The starting design was a 119-residue nanobody that lay with all three binding loops against a bacterial MqsA family antitoxin from a type II toxin-antitoxin system.

Target sequence: MSKDDNCPLCKGHMIKGTTTFTVDYEKGVIVVRHVPALVCAQCGEAWIEDEQSAKLEAFVQEAKNHARQLEVIDMAA

Starting nanobody: EVQLVESGGGLVQPGGSLRLSCAASGFLIIFRMMSWVRQAPGKGLEWVSYIAILHGKTNYADSVKGRFTISRDNSKNTLYLQMNSLRAEDTASYYCARNKAYSFDPDVWGQGTLVTVSS

The two are predicted to dock like this:
């Protein structure tokens, strides 16, 4: 497959924006708001940089380590 | 350490079904585009399917569309490939792959699991 900056799902143009991830895990839910992303203008699918993925993973791991049942994190704050 | 470990391959008769699993560690699959790629004996790599990040939208190679289903269980950090109505041409090593951001190019591969479809 060739590399393309268009959305892999629908080939729509991608626009800088933010998105919300909700992660269910066995003991709880974490919601991370205002995650920097490229968002497809056509289908709405979000794509995030490795840097943002790593931050999200750290938030999720911390919530799991503390057995939190609900946590809401705002990355813009 | 980032790692992908496939399982579930084996010998199956034509028309049969198998479910492949890919256990991920060192990262979370919910935040990455994930793919299945296969390599038939003596052939090159063939992309099979992917699942997208946010809404889990999927797509398939024409050769498997309607027969294979990619899915994930984010709570178990595991990717699946349900293979139904298997044919001899589906015989291949099946690899789980994590894609680079904004890309169909993998940056992490599993070791593969062999699927043999034979009478």

All structures and binding outcomes described here were computed predictions, and none was measured in an assay. Residues are numbered sequentially along each chain, not by an antibody scheme.

In the binder's CDR1, L28 and F31 rested on the target helix carrying E57 and V60, while R32 formed a salt bridge with target D50. CDR2 ran alongside the target strand containing E45, and Y102 of CDR3 covered a patch around target W47. Each variant carried substitutions in the best binder so far, called the template.

## Variant 1: K57Y

Binder K57, in CDR2, lay against target L9. According to the prediction, K57Y made the binder no better or worse at holding the target, and the template stood. Tyrosine kept that contact, reached target C43 and E45, and hydrogen-bonded to the C43 backbone. These gains may have been offset as binder I53 and L54 lost contact with target W47 and F21, respectively.

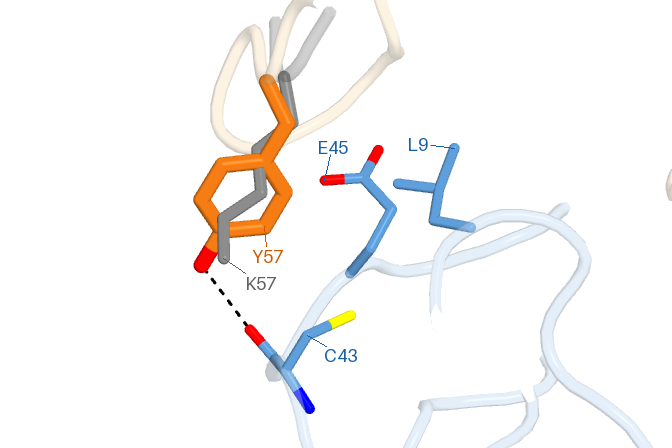
K57Y is shown with the old side chain gray, the new one orange, and target L9, C43 and E45 blue. Only one of the repeated predictions is pictured each time, with dashes for its possible hydrogen bonds; a bond that most other predictions lack is treated as absent in the text.

## Variant 2: L54A/Y102S

Binder L54 touched target F21 and A46, while binder Y102 spanned target M14, L38, W47, I48 and E49. Under L54A/Y102S, the predicted interaction was essentially unaffected, and neither substitution was kept. Alanine gave up target F21 and serine only grazed target E49. New contacts elsewhere, including a hydrogen bond from binder Y50 to the target L9 backbone, perhaps compensated.

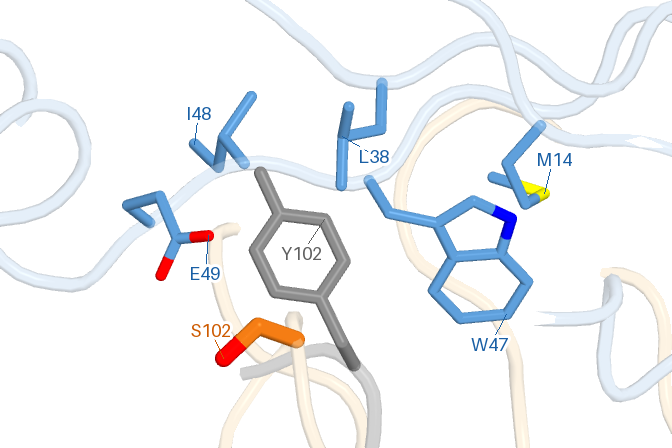
Y102S is shown with target M14, L38, W47, I48 and E49.

## Variant 3: F31N

The ring of binder F31 sat among target F21, V23, I48, L56, E57 and V60. Introduced into this binder, F31N was a setback for predicted binding and was discarded. The variant could not be placed reliably on the target. A small, polar amide was probably a poor match for this largely hydrophobic pocket.

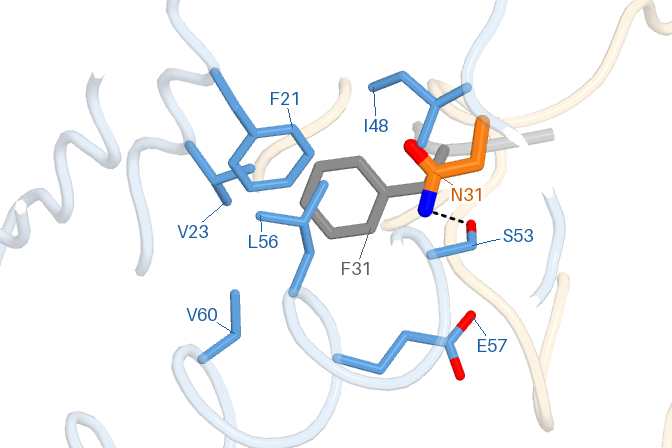
F31N is shown among target residues including F21, V23, L56 and V60.

## Variant 4: A101G

In CDR3, A101 only brushed target I48 and D50. The A101G variant was predicted to bind the target better and became the template. Glycine made a backbone hydrogen bond to target D50, and binder F31 and R32 settled against target S53, although binder I53 lost its contacts with target E45 and W47. Glycine permits backbone angles that other residues resist, which may have let the loop approach more closely.

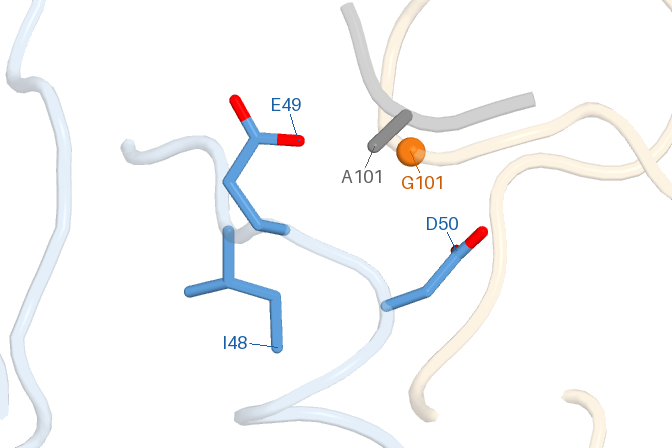
A101G is shown beside target I48, E49 and D50.

## Variant 5: L54K

Besides touching target F21 and A46, binder L54 made a backbone hydrogen bond to target E45. The computed consequence of L54K was that binding improved, and it joined A101G in the template. Lysine retained the E45 and A46 contacts and exchanged packing against F21 for hydrogen bonds to target T19 and the T20 backbone. Its long chain and polar tip probably reached groups to which leucine could not bond.

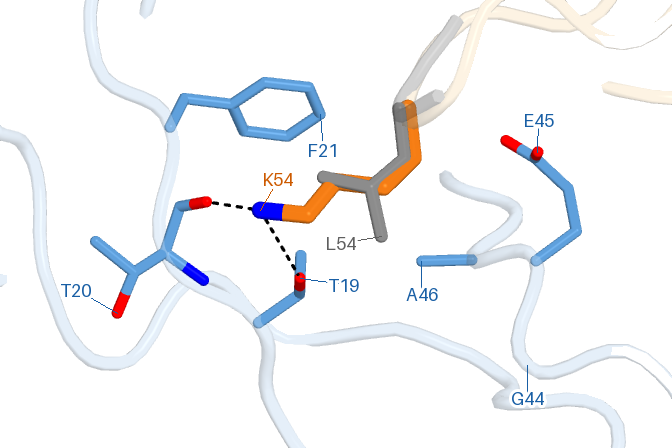
L54K is shown with target T19, T20, F21, G44, E45 and A46.

## Variant 6: F31A

Binder F31 now contacted target F21, V23, S53, L56, E57 and V60. The binder bearing F31A was predicted to stick far worse than the template and was set aside. Alanine still touched target F21 and E57 and kept a backbone bond to S53, but no longer reached V23, L56 or V60. Together with F31N, this suggested that the pocket needed bulk as well as hydrophobicity.

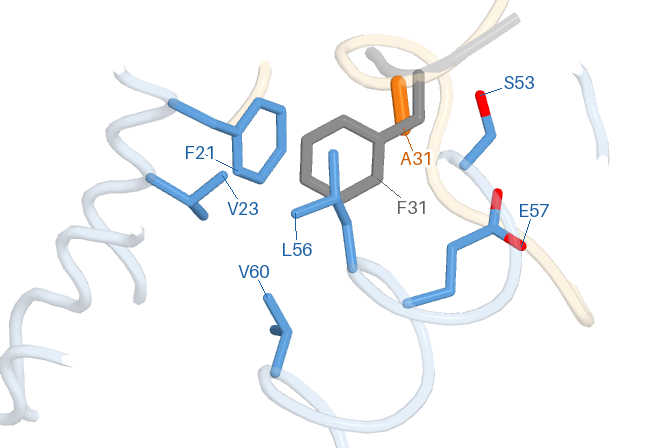
F31A is shown among target F21, V23, S53, L56, E57 and V60.

## Variant 7: F27K

F27, in CDR1, made only glancing contact with target E57. According to the prediction, F27K made the binder far worse at holding the target, and it was dropped. Lysine lay against E57, but binder R32 lost the salt bridge it made to that residue in the template, along with its contact with target S53. The phenylalanine may have supported the shape of CDR1, a role that requires little direct contact.

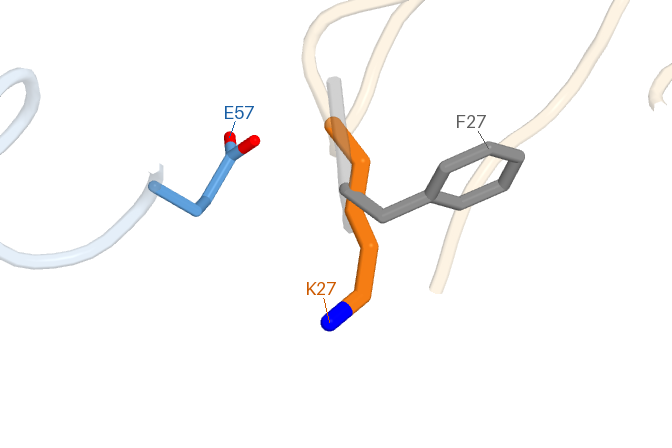
F27K is shown beside target E57.

## Variant 8: L28G

Binder L28 leaned on target E57 and V60 and bonded to E57 through its backbone. Under L28G, the modelled interaction was disfavoured, so leucine stayed. The backbone bond survived, but the side-chain packing vanished, as did the salt bridge from binder R32 to target E57. Leucine probably helped to seat the whole loop on the helix.

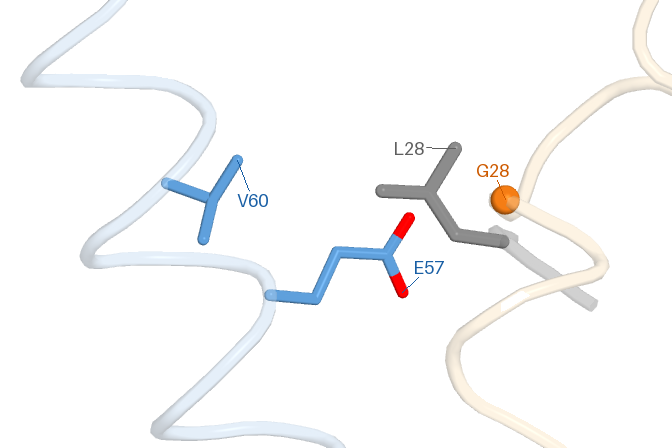
L28G is shown with target E57 and V60.

## Variant 9: K100L

K100, in CDR3, lay just within reach of target D50. Introducing K100L was a setback for predicted binding, and the template was retained. Leucine touched D50 just as lightly, so the contacts did not explain the result. Removing a positive charge near an acidic residue was one possible cause.

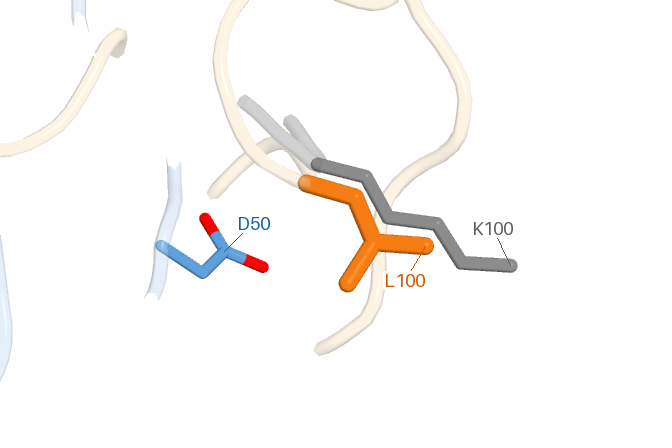
K100L is shown beside target D50.

## Variant 10: F27I

Binder F27, at the fringe of target E57, was next replaced by isoleucine. The F27I variant was predicted to bind about as well as the template and was not adopted. Isoleucine likewise only grazed E57, and binder M33 lost contact with target W47. Set beside F27K, this suggested that hydrophobic character mattered more here than an aromatic ring.

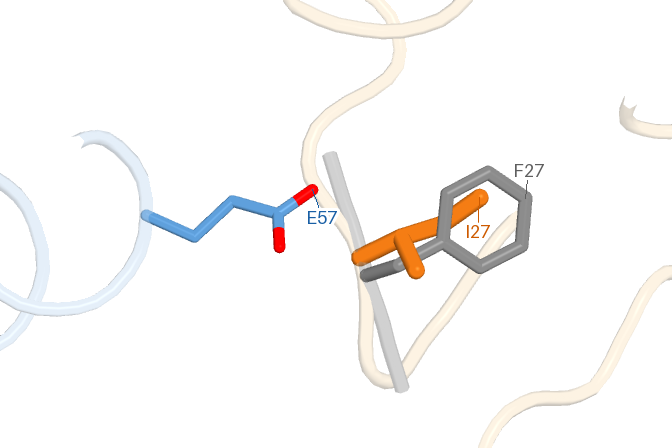
F27I is shown beside target E57.

## Variant 11: F27L/F31G

Binder F27 scarcely met target E57, whereas binder F31 filled the pocket between target F21 and the helix. With F27L/F31G, computed binding worsened greatly, and the pair was rejected. No dependable bound structure emerged. Emptying the pocket was the likelier cause, given F31A, although F27L was never tested alone.

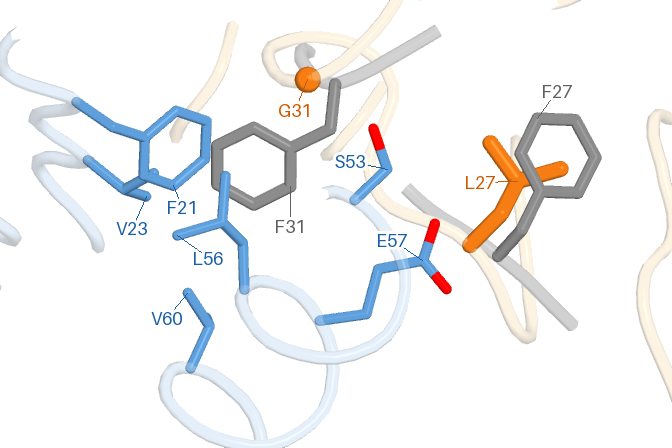
F27L and F31G are shown with target F21, V23, S53, L56, E57 and V60.

## Variant 12: L28R

Arginine replaced binder L28, which had rested on target E57 and V60. The binder bearing L28R was expected to stick far worse than the template and was not kept. Arginine held on to E57 but lost V60, and binder R32 again lost its bridge to target E57. A nearby acid apparently did not make a positive charge an adequate substitute for hydrophobic packing.

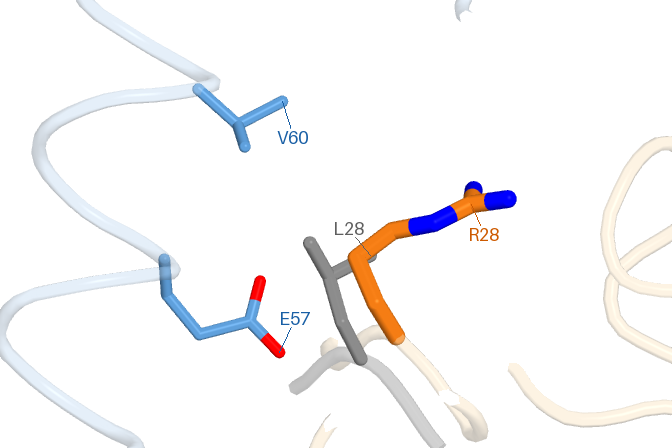
L28R is shown with target E57 and V60.

## Variant 13: F27K/D107P

Binder F27 skimmed target E57, and D107 of CDR3 sat near the like charge of target D50. According to the prediction, F27K/D107P left the binder far worse at holding the target, so the template stood. Proline removed the charge pairing but made no lasting contact. Lysine lay against target E57, while binder F31 lost target S53 and V60. Any relief of repulsion seemed too small to offset F27K, which had been very costly alone.

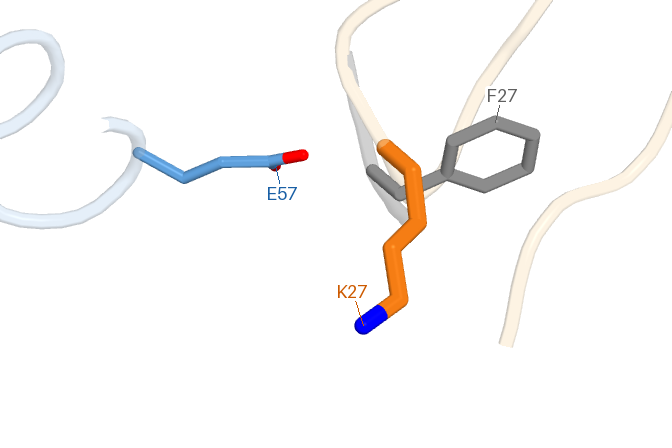
F27K is shown with target E57.

## Variant 14: L28F/Y102H

Binder L28 touched target E57 and V60, and binder Y102 covered target M14, L38, W47 and E49. Under L28F/Y102H, the predicted interaction was disfavoured, and neither was retained. Phenylalanine extended to target Q61 and K64. Histidine lost target L38 but touched P8 and hydrogen-bonded to E49 and the D4 backbone. These broader contacts did not account for the decline, which could not be assigned to either substitution.

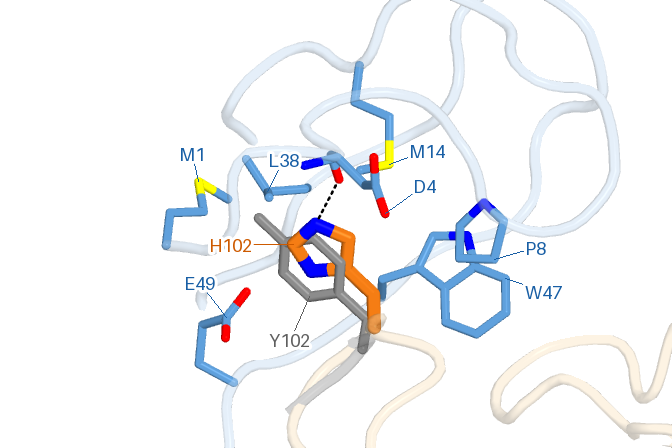
Y102H is shown with target residues including D4, P8, M14, L38, W47 and E49.

## Variant 15: R32E/K54R

Binder R32 formed salt bridges with target D50 and E57, while binder K54 hydrogen-bonded to target T19, T20 and E45. Introduced together, R32E/K54R was a severe setback for predicted binding and was discarded. The binder's position on the target became uncertain. Placing glutamate near two acidic residues probably turned attraction into repulsion, though a contribution from K54R could not be excluded.

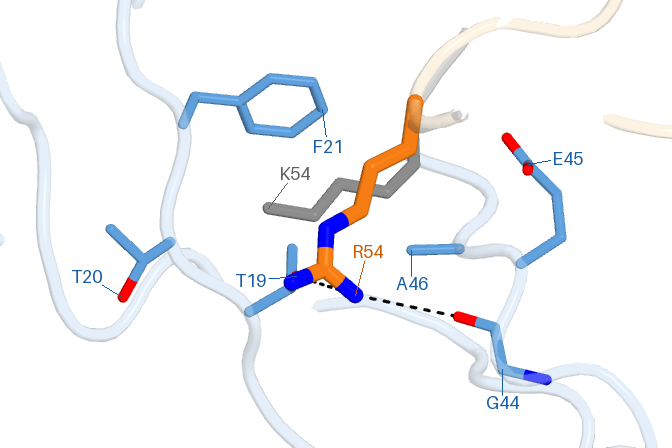
K54R is shown with target T19, T20, F21, G44, E45 and A46.

## Variant 16: Y50S/I53M

In CDR2, Y50 lay against target P8 and L9 and bonded to their backbones, while I53 touched target F21 and I48. The Y50S/I53M variant was predicted to bind better and became the template. Serine only brushed target L9, and methionine lay on target W47 and I48. Binder G56 and K57 gained backbone hydrogen bonds to target E45, while bonds to target T19 and C43 were lost. Together, the smaller serine and flexible methionine may have let CDR2 fit the target strand more closely.

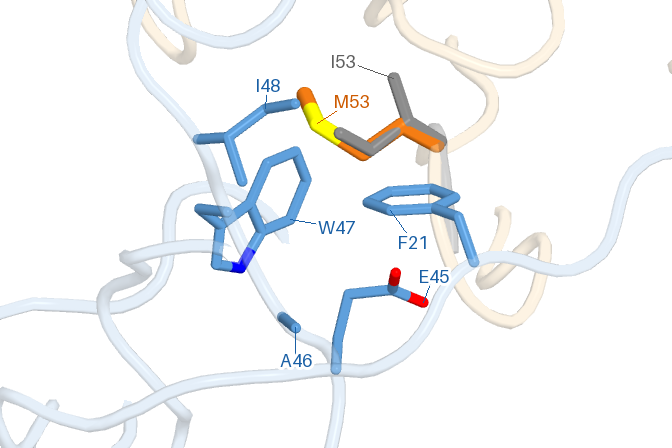
I53M is shown with target F21, E45, A46, W47 and I48.

## Variant 17: K54N/K57R

Binder K54 now contacted target T20, F21, E45 and A46, and binder K57 met target L9, C43 and E45. With K54N/K57R, computed binding held about level, and the template was unchanged. Asparagine kept the target T20 backbone bond and F21 contact, and arginine kept only target L9. Backbone bonds to target E45 and the bridge from binder R32 to target E57 were lost, so the contacts did not fully explain this tolerance.

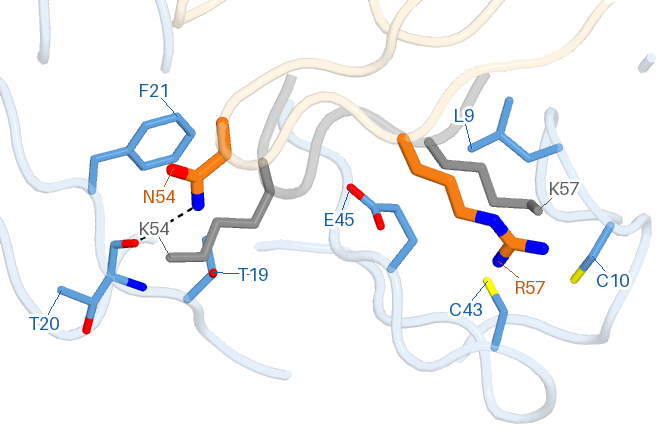
K54N and K57R are shown with target L9, C10, T19, T20, F21, C43 and E45.

## The resulting design

The best design overall was Y50S/I53M/L54K/A101G. It was predicted to bind far better than the starting nanobody, with a confidently modelled interface.

Final nanobody: EVQLVESGGGLVQPGGSLRLSCAASGFLIIFRMMSWVRQAPGKGLEWVSSIAMKHGKTNYADSVKGRFTISRDNSKNTLYLQMNSLRAEDTASYYCARNKGYSFDPDVWGQGTLVTVSS

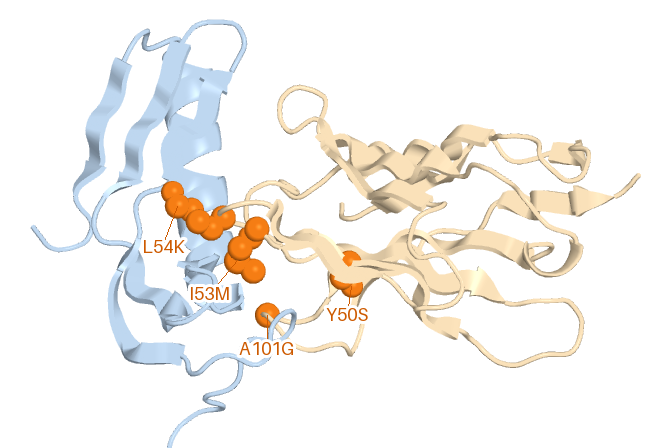
The final complex is shown with the target pale blue, the binder pale orange and the substituted side chains as orange spheres.

The predictions favoured a binder anchored through CDR1, with a bulky hydrophobic F31 in the pocket lined by target F21, V23, L56 and V60. They also favoured leucine at binder position 28 against the helix, a hydrophobic residue at 27 and, probably, positive charges at 32 and 100 facing the acidic surface around target D50.

Elsewhere in the binder, they favoured glycine at 101, serine at 50 paired with methionine at 53, and a hydrogen-bond donor such as lysine at 54 that could reach the target T20 backbone. Binder positions 57 and 102 tolerated some replacements. The changes to avoid were shrinking binder F31, putting a positive charge at 27 or 28, stripping the side chain from 28, replacing K100 with leucine and, most likely, making position 32 acidic.